Scientist: The target is a BrnT family toxin from Sphingomonadaceae, possibly just one domain of it. The site spans helices, strands and loops and is rich in arginine and lysine. The starting design is an 89-residue minibinder.

Target: MEIEFDPAKDEINRGKRHVPLAFGVEVFSDAEMLIVPTIRIEDEEQRYKAIGLIDGRLWTVIYVMREYRYRFISVRKSNGTEQRLYSGIAR

Starting binder: EGLTLEEKKELIKLLKIIFKSEGLEELVKLMEEAEKDPENVDVQIEDDDIYVSVLIDDELGERVLPIKKLKGNPEAVEKLIEIVEKAQQ

Backbone model:
């Protein structure tokens, strides 16, 4: 897979989330990785979340598609609803 | 760790105010449904966008709202940002 990102957003992610955006590549190595589409109300550009397990912890990558490349916007630990979705439990 | 149940309840109230001020009636209705089970709601701020997530029957319904377009009630938006950013730290 080929990825790209805005260096300014990478700096923000490193400061706010303590990982580089490139760390998100490891989410896509999870054979049980879950992709969830989202819709930005104004632009209608399709955003995606990839939710996957890295070393016992769930992580979420927020990205868009640019032709053949994944453009990473944010990489962070998964929130509660993302974790529940990944586990397949509606509780 | 994330938002407490009380923070989720307050955020739902703020979102209803914000959506009403923007004339986004579909999203007001979504928040009214979400209010029935606030534990299934999460709010995040990424790249100056507000992500509102509602988990219903094993499906995640999510809407992304650019902060710069939410002008009808700036006080409610500011309060929402304060709650979410504090919880994200």
């Amino acid at each position: 897979m080929e990825i790209e990102f805005d260096p300014a957003k990478d700096e923000i992610n490193r400061g706010k989330r303590h990982v580089p955006l490139a760390f998100g590549v490891e989410v896509f190595s999870d054979a049980e990785m879950l992709i969830v589409p989202t819709i930005r109300i104004e632009d209608e550009e399709q955003r995606y979340k990839a939710i996957g397990l890295i070393d016992g912890r769930l992580w979420t990558v927020i990205y868009v598609m640019r032709e053949y490349r994944y453009r990473f916007i944010s990489v962070r630990k998964s929130n509660g609803t993302e974790q529940r979705l990944y586990s397949g439990i509606a509780r | 760790e994330g938002l407490t149940l009380e923070e989720k309840k307050e955020l739902i109230k703020l979102l209803k105010i914000i959506f009403k001020s923007e004339g986004l009636e579909e999203l007001v209705k979504l928040m009214e449904e979400a209010e029935k089970d606030p534990e299934n709601v999460d709010v995040q701020i990424e790249d100056d966008d507000i992500y509102v997530s509602v988990l219903i029957d094993d499906e995640l319904g999510e809407r992304v709202l650019p902060i710069k377009k939410l002008k009808g009630n700036p006080e409610a938006v500011e309060k929402l940002i304060e709650i979410v950013e504090k919880a994200q730290q």

Colleague: The structures, and whether each mutation helps or hurts binding, are computed and have not been checked by measurement. Each variant is compared with the reference, the best design so far.

Scientist: What about D49E with E62L? Binder D49 forms salt bridges with target R40 and R47, while E62 lies against T38 and pairs with K49, close to the like charge of E82.

Colleague: This ranks lower, with no reliable bound structure. Leucine cannot pair with target K49, and the longer glutamate may fit the arginines poorly, but either could be responsible.

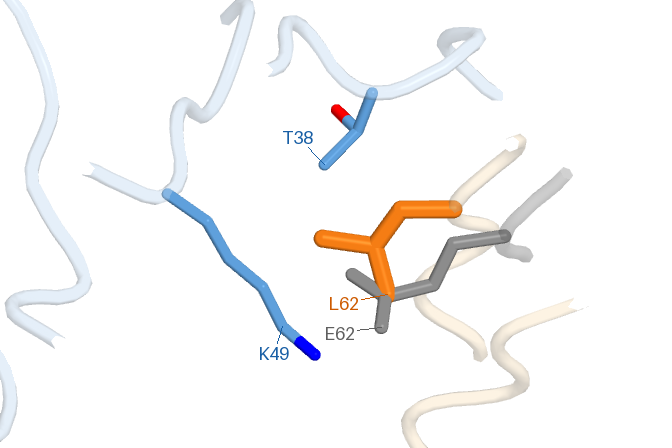
Binder mutation E62L near target T38 and K49, with the old side chain gray, the new one orange and target residues blue. These views use one predicted model apiece and draw its polar contacts as dashes; only those that persist from model to model count as bonds in the text.

Scientist: And E62N at that same position, with D58K, where the aspartate rests against target A90?

Colleague: Computed binding goes up, making this the reference. Binder N62 hydrogen-bonds to target K49 and the P37 backbone, and pairs backbones with I39, while K58 only grazes L85 and I89. A neutral amide plausibly satisfies K49 without repelling E82, though the mutations aren't separated.

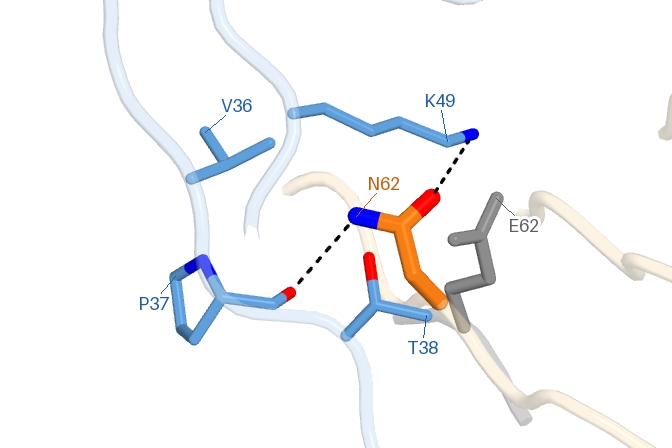
E62N with target V36, P37, T38 and K49.

Scientist: Binder E39 makes a backbone hydrogen bond to target R84. What does E39V do?

Colleague: It ranks lower. That bond survives, but binder D42, E46 and L55 lose contacts with target G80, I62 and T81, respectively. Branched valine may strain the loop, though the contacts give no clear cause.

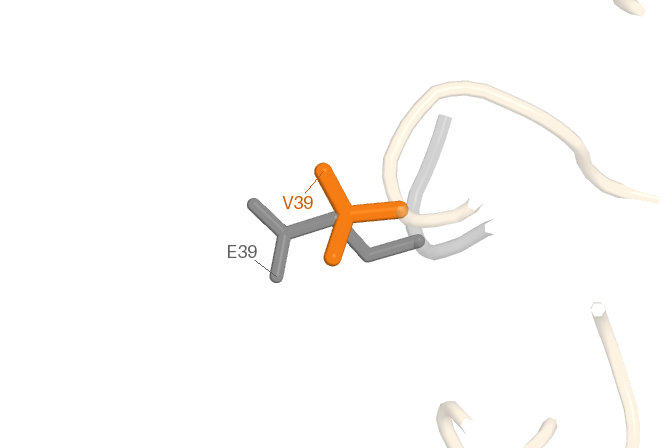
E39V, with no target residue near enough to draw.

Scientist: Consider I45R, L55E, L65Q and K69Y together. Binder I45 bonds through its backbone to target K16, L55 nestles against T81, R84 and L85, L65 touches I41, and K69 pairs with E42.

Colleague: Computed binding goes down sharply, and no dependable complex emerges. Making several hydrophobic side chains polar could disrupt the interface or the fold, but the blame can't be assigned.

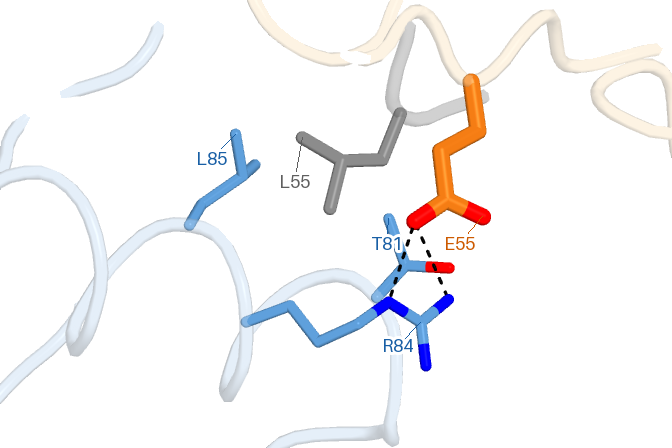
L55E with target T81, R84 and L85.

Scientist: How do V41F and Q88E fare? Binder V41 just brushes target T81, and Q88 brushes K16 and R17.

Colleague: The pair ranks higher and is carried forward. Binder E88 forms salt bridges with both basic residues, while F41 still hardly meets T81. Charge pairing is the likelier explanation, although phenylalanine may contribute.

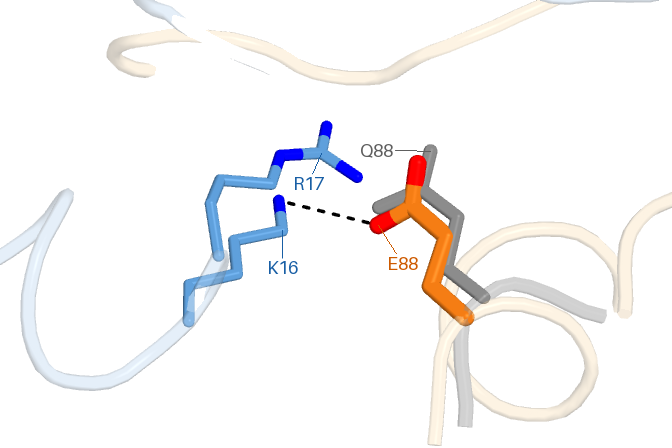
Q88E with target K16 and R17.

Scientist: Suppose F41V reverses that change near target T81, alongside L55E, where the leucine lies against R84 and L85.

Colleague: Computed binding goes down. Binder E55 gains a salt bridge with target R84 and touches R91, but leaves L85, and V41 remains peripheral. The new charge may not repay the lost hydrophobic contact, or the reversal may be costly.

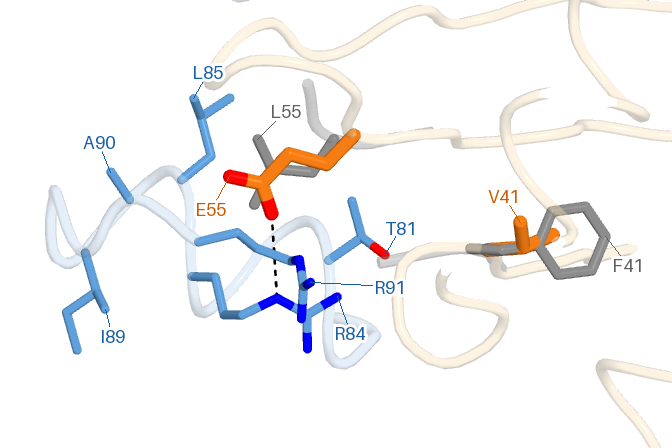
L55E and F41V with target T81, R84, L85, I89, A90 and R91.

Scientist: In the reference, binder E39 now has a salt bridge to target R84 as well as its backbone bond. What about E39F?

Colleague: The ranking is essentially unchanged, so glutamate stays. Phenylalanine keeps the backbone bond and leans on R84. That packing may replace the charge pair, something the shorter valine doesn't offer.

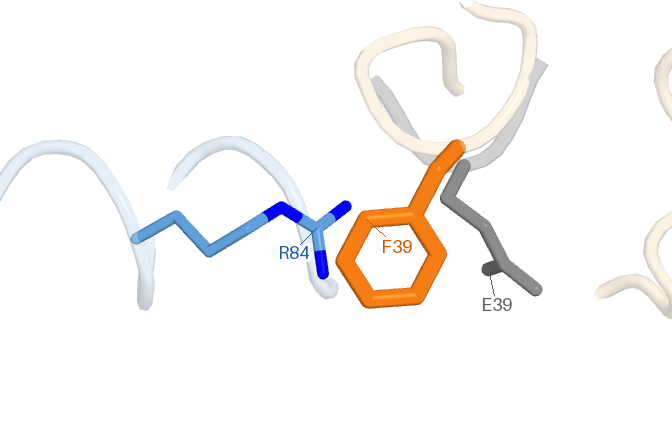
E39F with target R84.

Scientist: What happens with N40I and K69Y? Binder N40 hydrogen-bonds to target R84, and K69 now only skims E42.

Colleague: Together they rank lower. Binder I40 scarcely reaches target T81, and Y69 has no lasting contact. Losing the hydrogen bond and the positive charge near E42 could both matter.

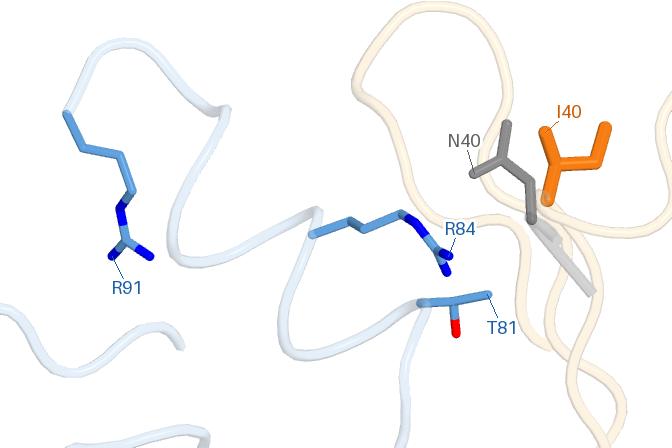
N40I with target T81, R84 and R91.

Scientist: Take D37W, F41N, L60F and V64Q. Binder D37 has no stable contact, F41 grazes target T81, and L60 touches V36, T81 and L85. V64 lies along T38, I39 and R40, pairing backbones with I39 and I41.

Colleague: That variant ranks far lower, and its placement is uncertain. Disturbing the strand pairing around binder V64 is one possibility, but no mutation is isolated.

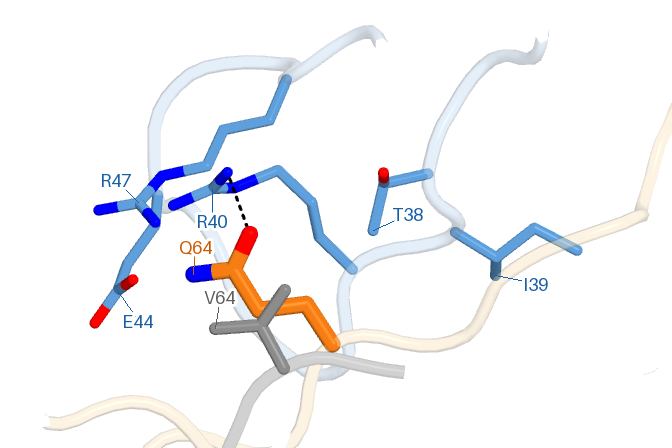
V64Q with target T38, I39, R40, E44 and R47.

Scientist: Binder Q44 sits against target R76 and hydrogen-bonds to N79. How does Q44D alone do?

Colleague: Computed binding goes up, and it becomes the reference. Aspartate keeps the bond to N79 and adds a salt bridge with R76, which apparently outweighs the like charge of nearby target E82.

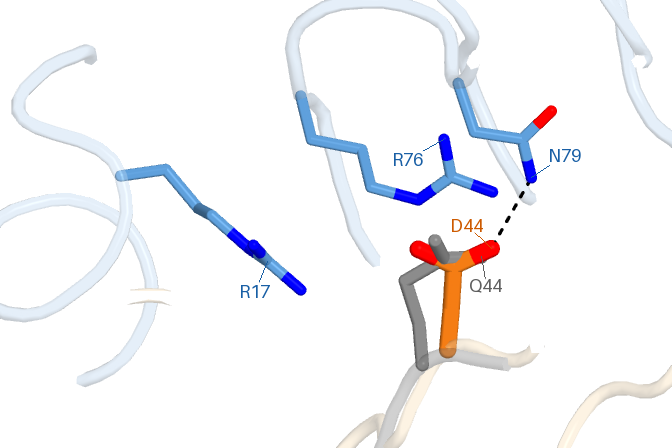
Q44D with target R17, R76 and N79.

Scientist: And D47E with L55F? Binder D47 has a salt bridge to target K9, and L55 still meets R84 and L85.

Colleague: This one ranks lower. Binder E47 touches K9 without the salt bridge, while F55 keeps the leucine's partners and adds T81. The ring may fit awkwardly, but the lost charge pair is another candidate.

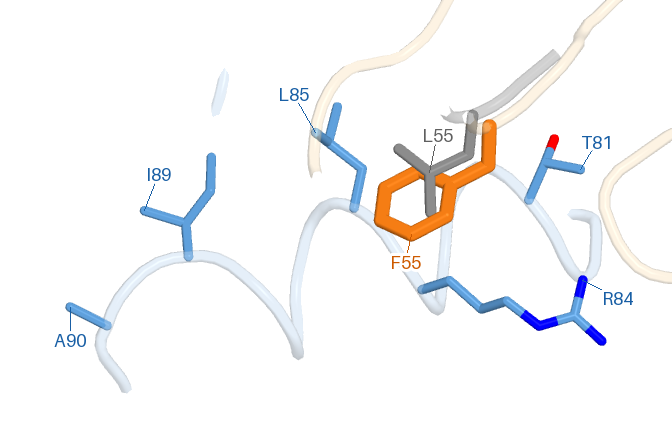
L55F with target T81, R84, L85, I89 and A90.

Scientist: What of K58L and R63E? Binder K58 lightly touches target L85 and G88, and R63 rests on I39.

Colleague: Computed binding holds about level, and neither is kept. Binder L58 settles against target G88, while E63 mostly withdraws from I39. Both side chains may matter little, or their effects may cancel.

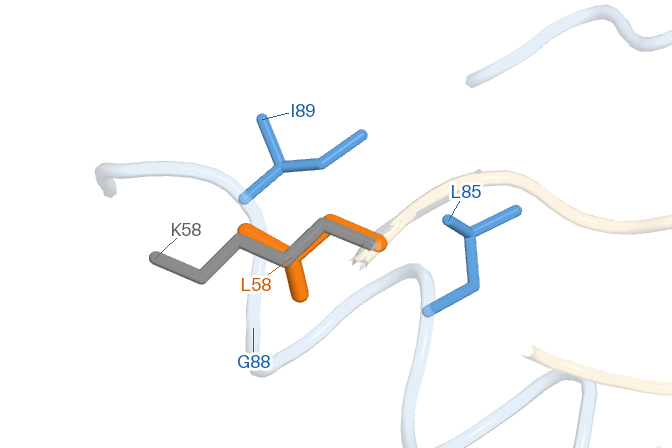
K58L with target L85, G88 and I89.

Scientist: Then E59K with L65V? Binder E59 has no persistent contact, and L65 lies against target I41.

Colleague: They rank higher and join the reference. Binder V65 keeps that contact and K59 just grazes target L85, so the contacts explain little. Valine's preference for strands might help.

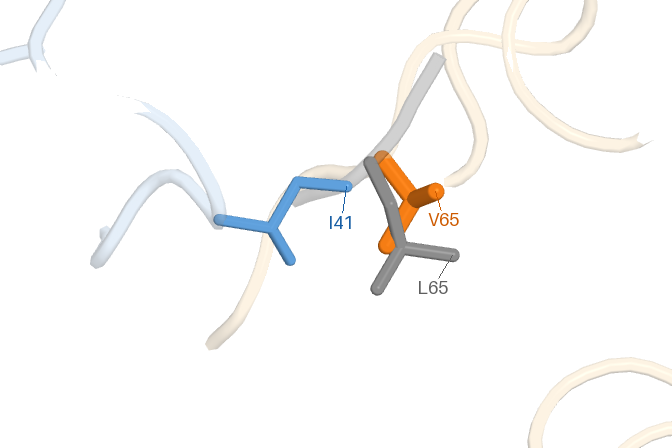
L65V with target I41.

Scientist: What does L55W do by itself, replacing the leucine against target R84 and L85?

Colleague: Computed binding goes down. Tryptophan touches the same residues, but contacts shift elsewhere: some appear, while binder N62 loses its bond to target P37 and K69 its salt bridge with E42. The bulk may nudge the binder out of position.

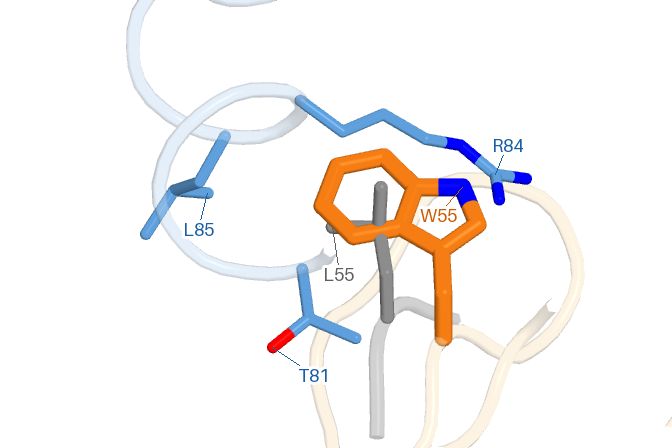
L55W with target T81, R84 and L85.

Scientist: How about E7D, D47G, D57S and L60F? Binder E7 and D57 make no regular contact, D47 pairs with target K9, and L60 now touches only L85.

Colleague: The set ranks higher and is the new reference. Binder F60 spans target V36, T81 and L85, while D7, G47 and S57 stay clear of the target. The ring plausibly fills that hydrophobic patch, though L60F also appears in the far lower variant with V64Q and is never isolated. The K9 salt bridge seems dispensable here.

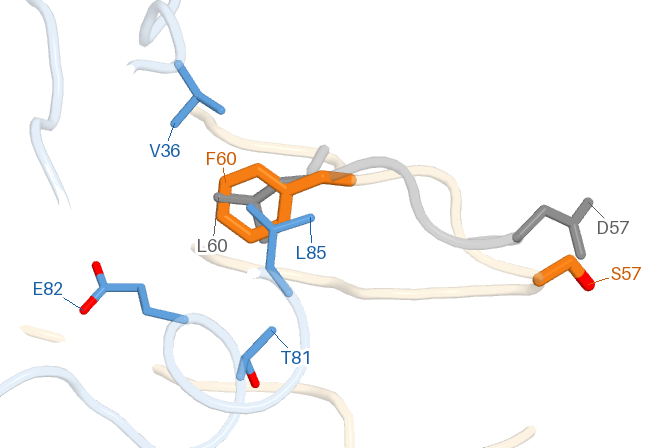
L60F and D57S with target V36, T81, E82 and L85.

Scientist: And D42E with D44N? Binder D42 touches target N79 and hydrogen-bonds to T81, including its backbone. D44 pairs with R76 and bonds to N79.

Colleague: Computed binding goes down steeply. Binder E42 touches target N79, G80 and T81 but loses the hydrogen bonds, and N44 keeps the N79 bond without the salt bridge. Length probably matters at the first position and charge at the second, though their shares are unknown.

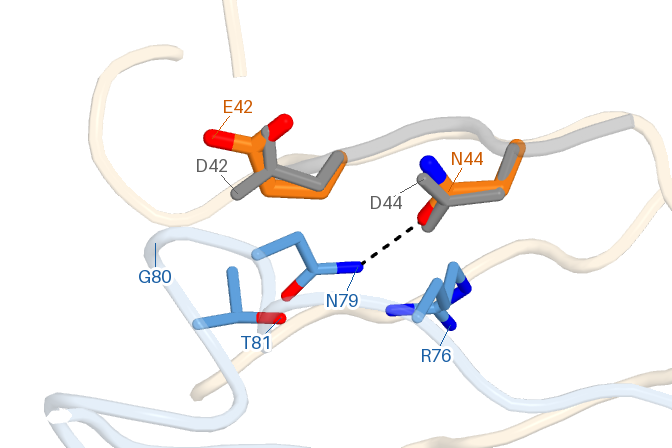
D42E and D44N with target R76, N79, G80 and T81.

Scientist: Which design comes out best overall?

Colleague: The one carrying E7D, V41F, Q44D, D47G, D57S, D58K, E59K, L60F, E62N, L65V and Q88E. It ranks far higher than the start, with a confidently predicted interface.

Final binder: EGLTLEDKKELIKLLKIIFKSEGLEELVKLMEEAEKDPENFDVDIEGDDIYVSVLISKKFGNRVVPIKKLKGNPEAVEKLIEIVEKAEQ

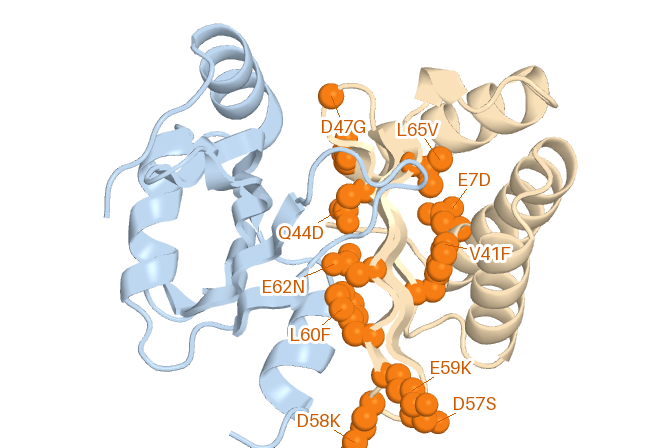
The final complex, with the target pale blue, the binder pale orange and side chains that differ from the start as orange spheres.

Scientist: So what does this target want from a binder?

Colleague: The predictions favor acidic side chains facing its basic ones: binder D44 at target R76, E88 at K16 and R17, E46 at R17 and R76, and D49 at R40 and R47. Only Q44D supports this in isolation, and E46 is never varied. They also favor short polar residues where hydrogen bonds form, with binder D42 at target T81 and N62 at K49.

Hydrophobic contact comes from binder L55 and F60 around target L85, and from V65 at target I41, while binder N62 and V64 pair backbones with target I39. The predictions argue against tryptophan at binder position 55 and valine at 39. Less certainly, since these come with other mutations, avoid glutamate or phenylalanine at 55, leucine at 62, lengthening D42 or D49, and neutralizing D44.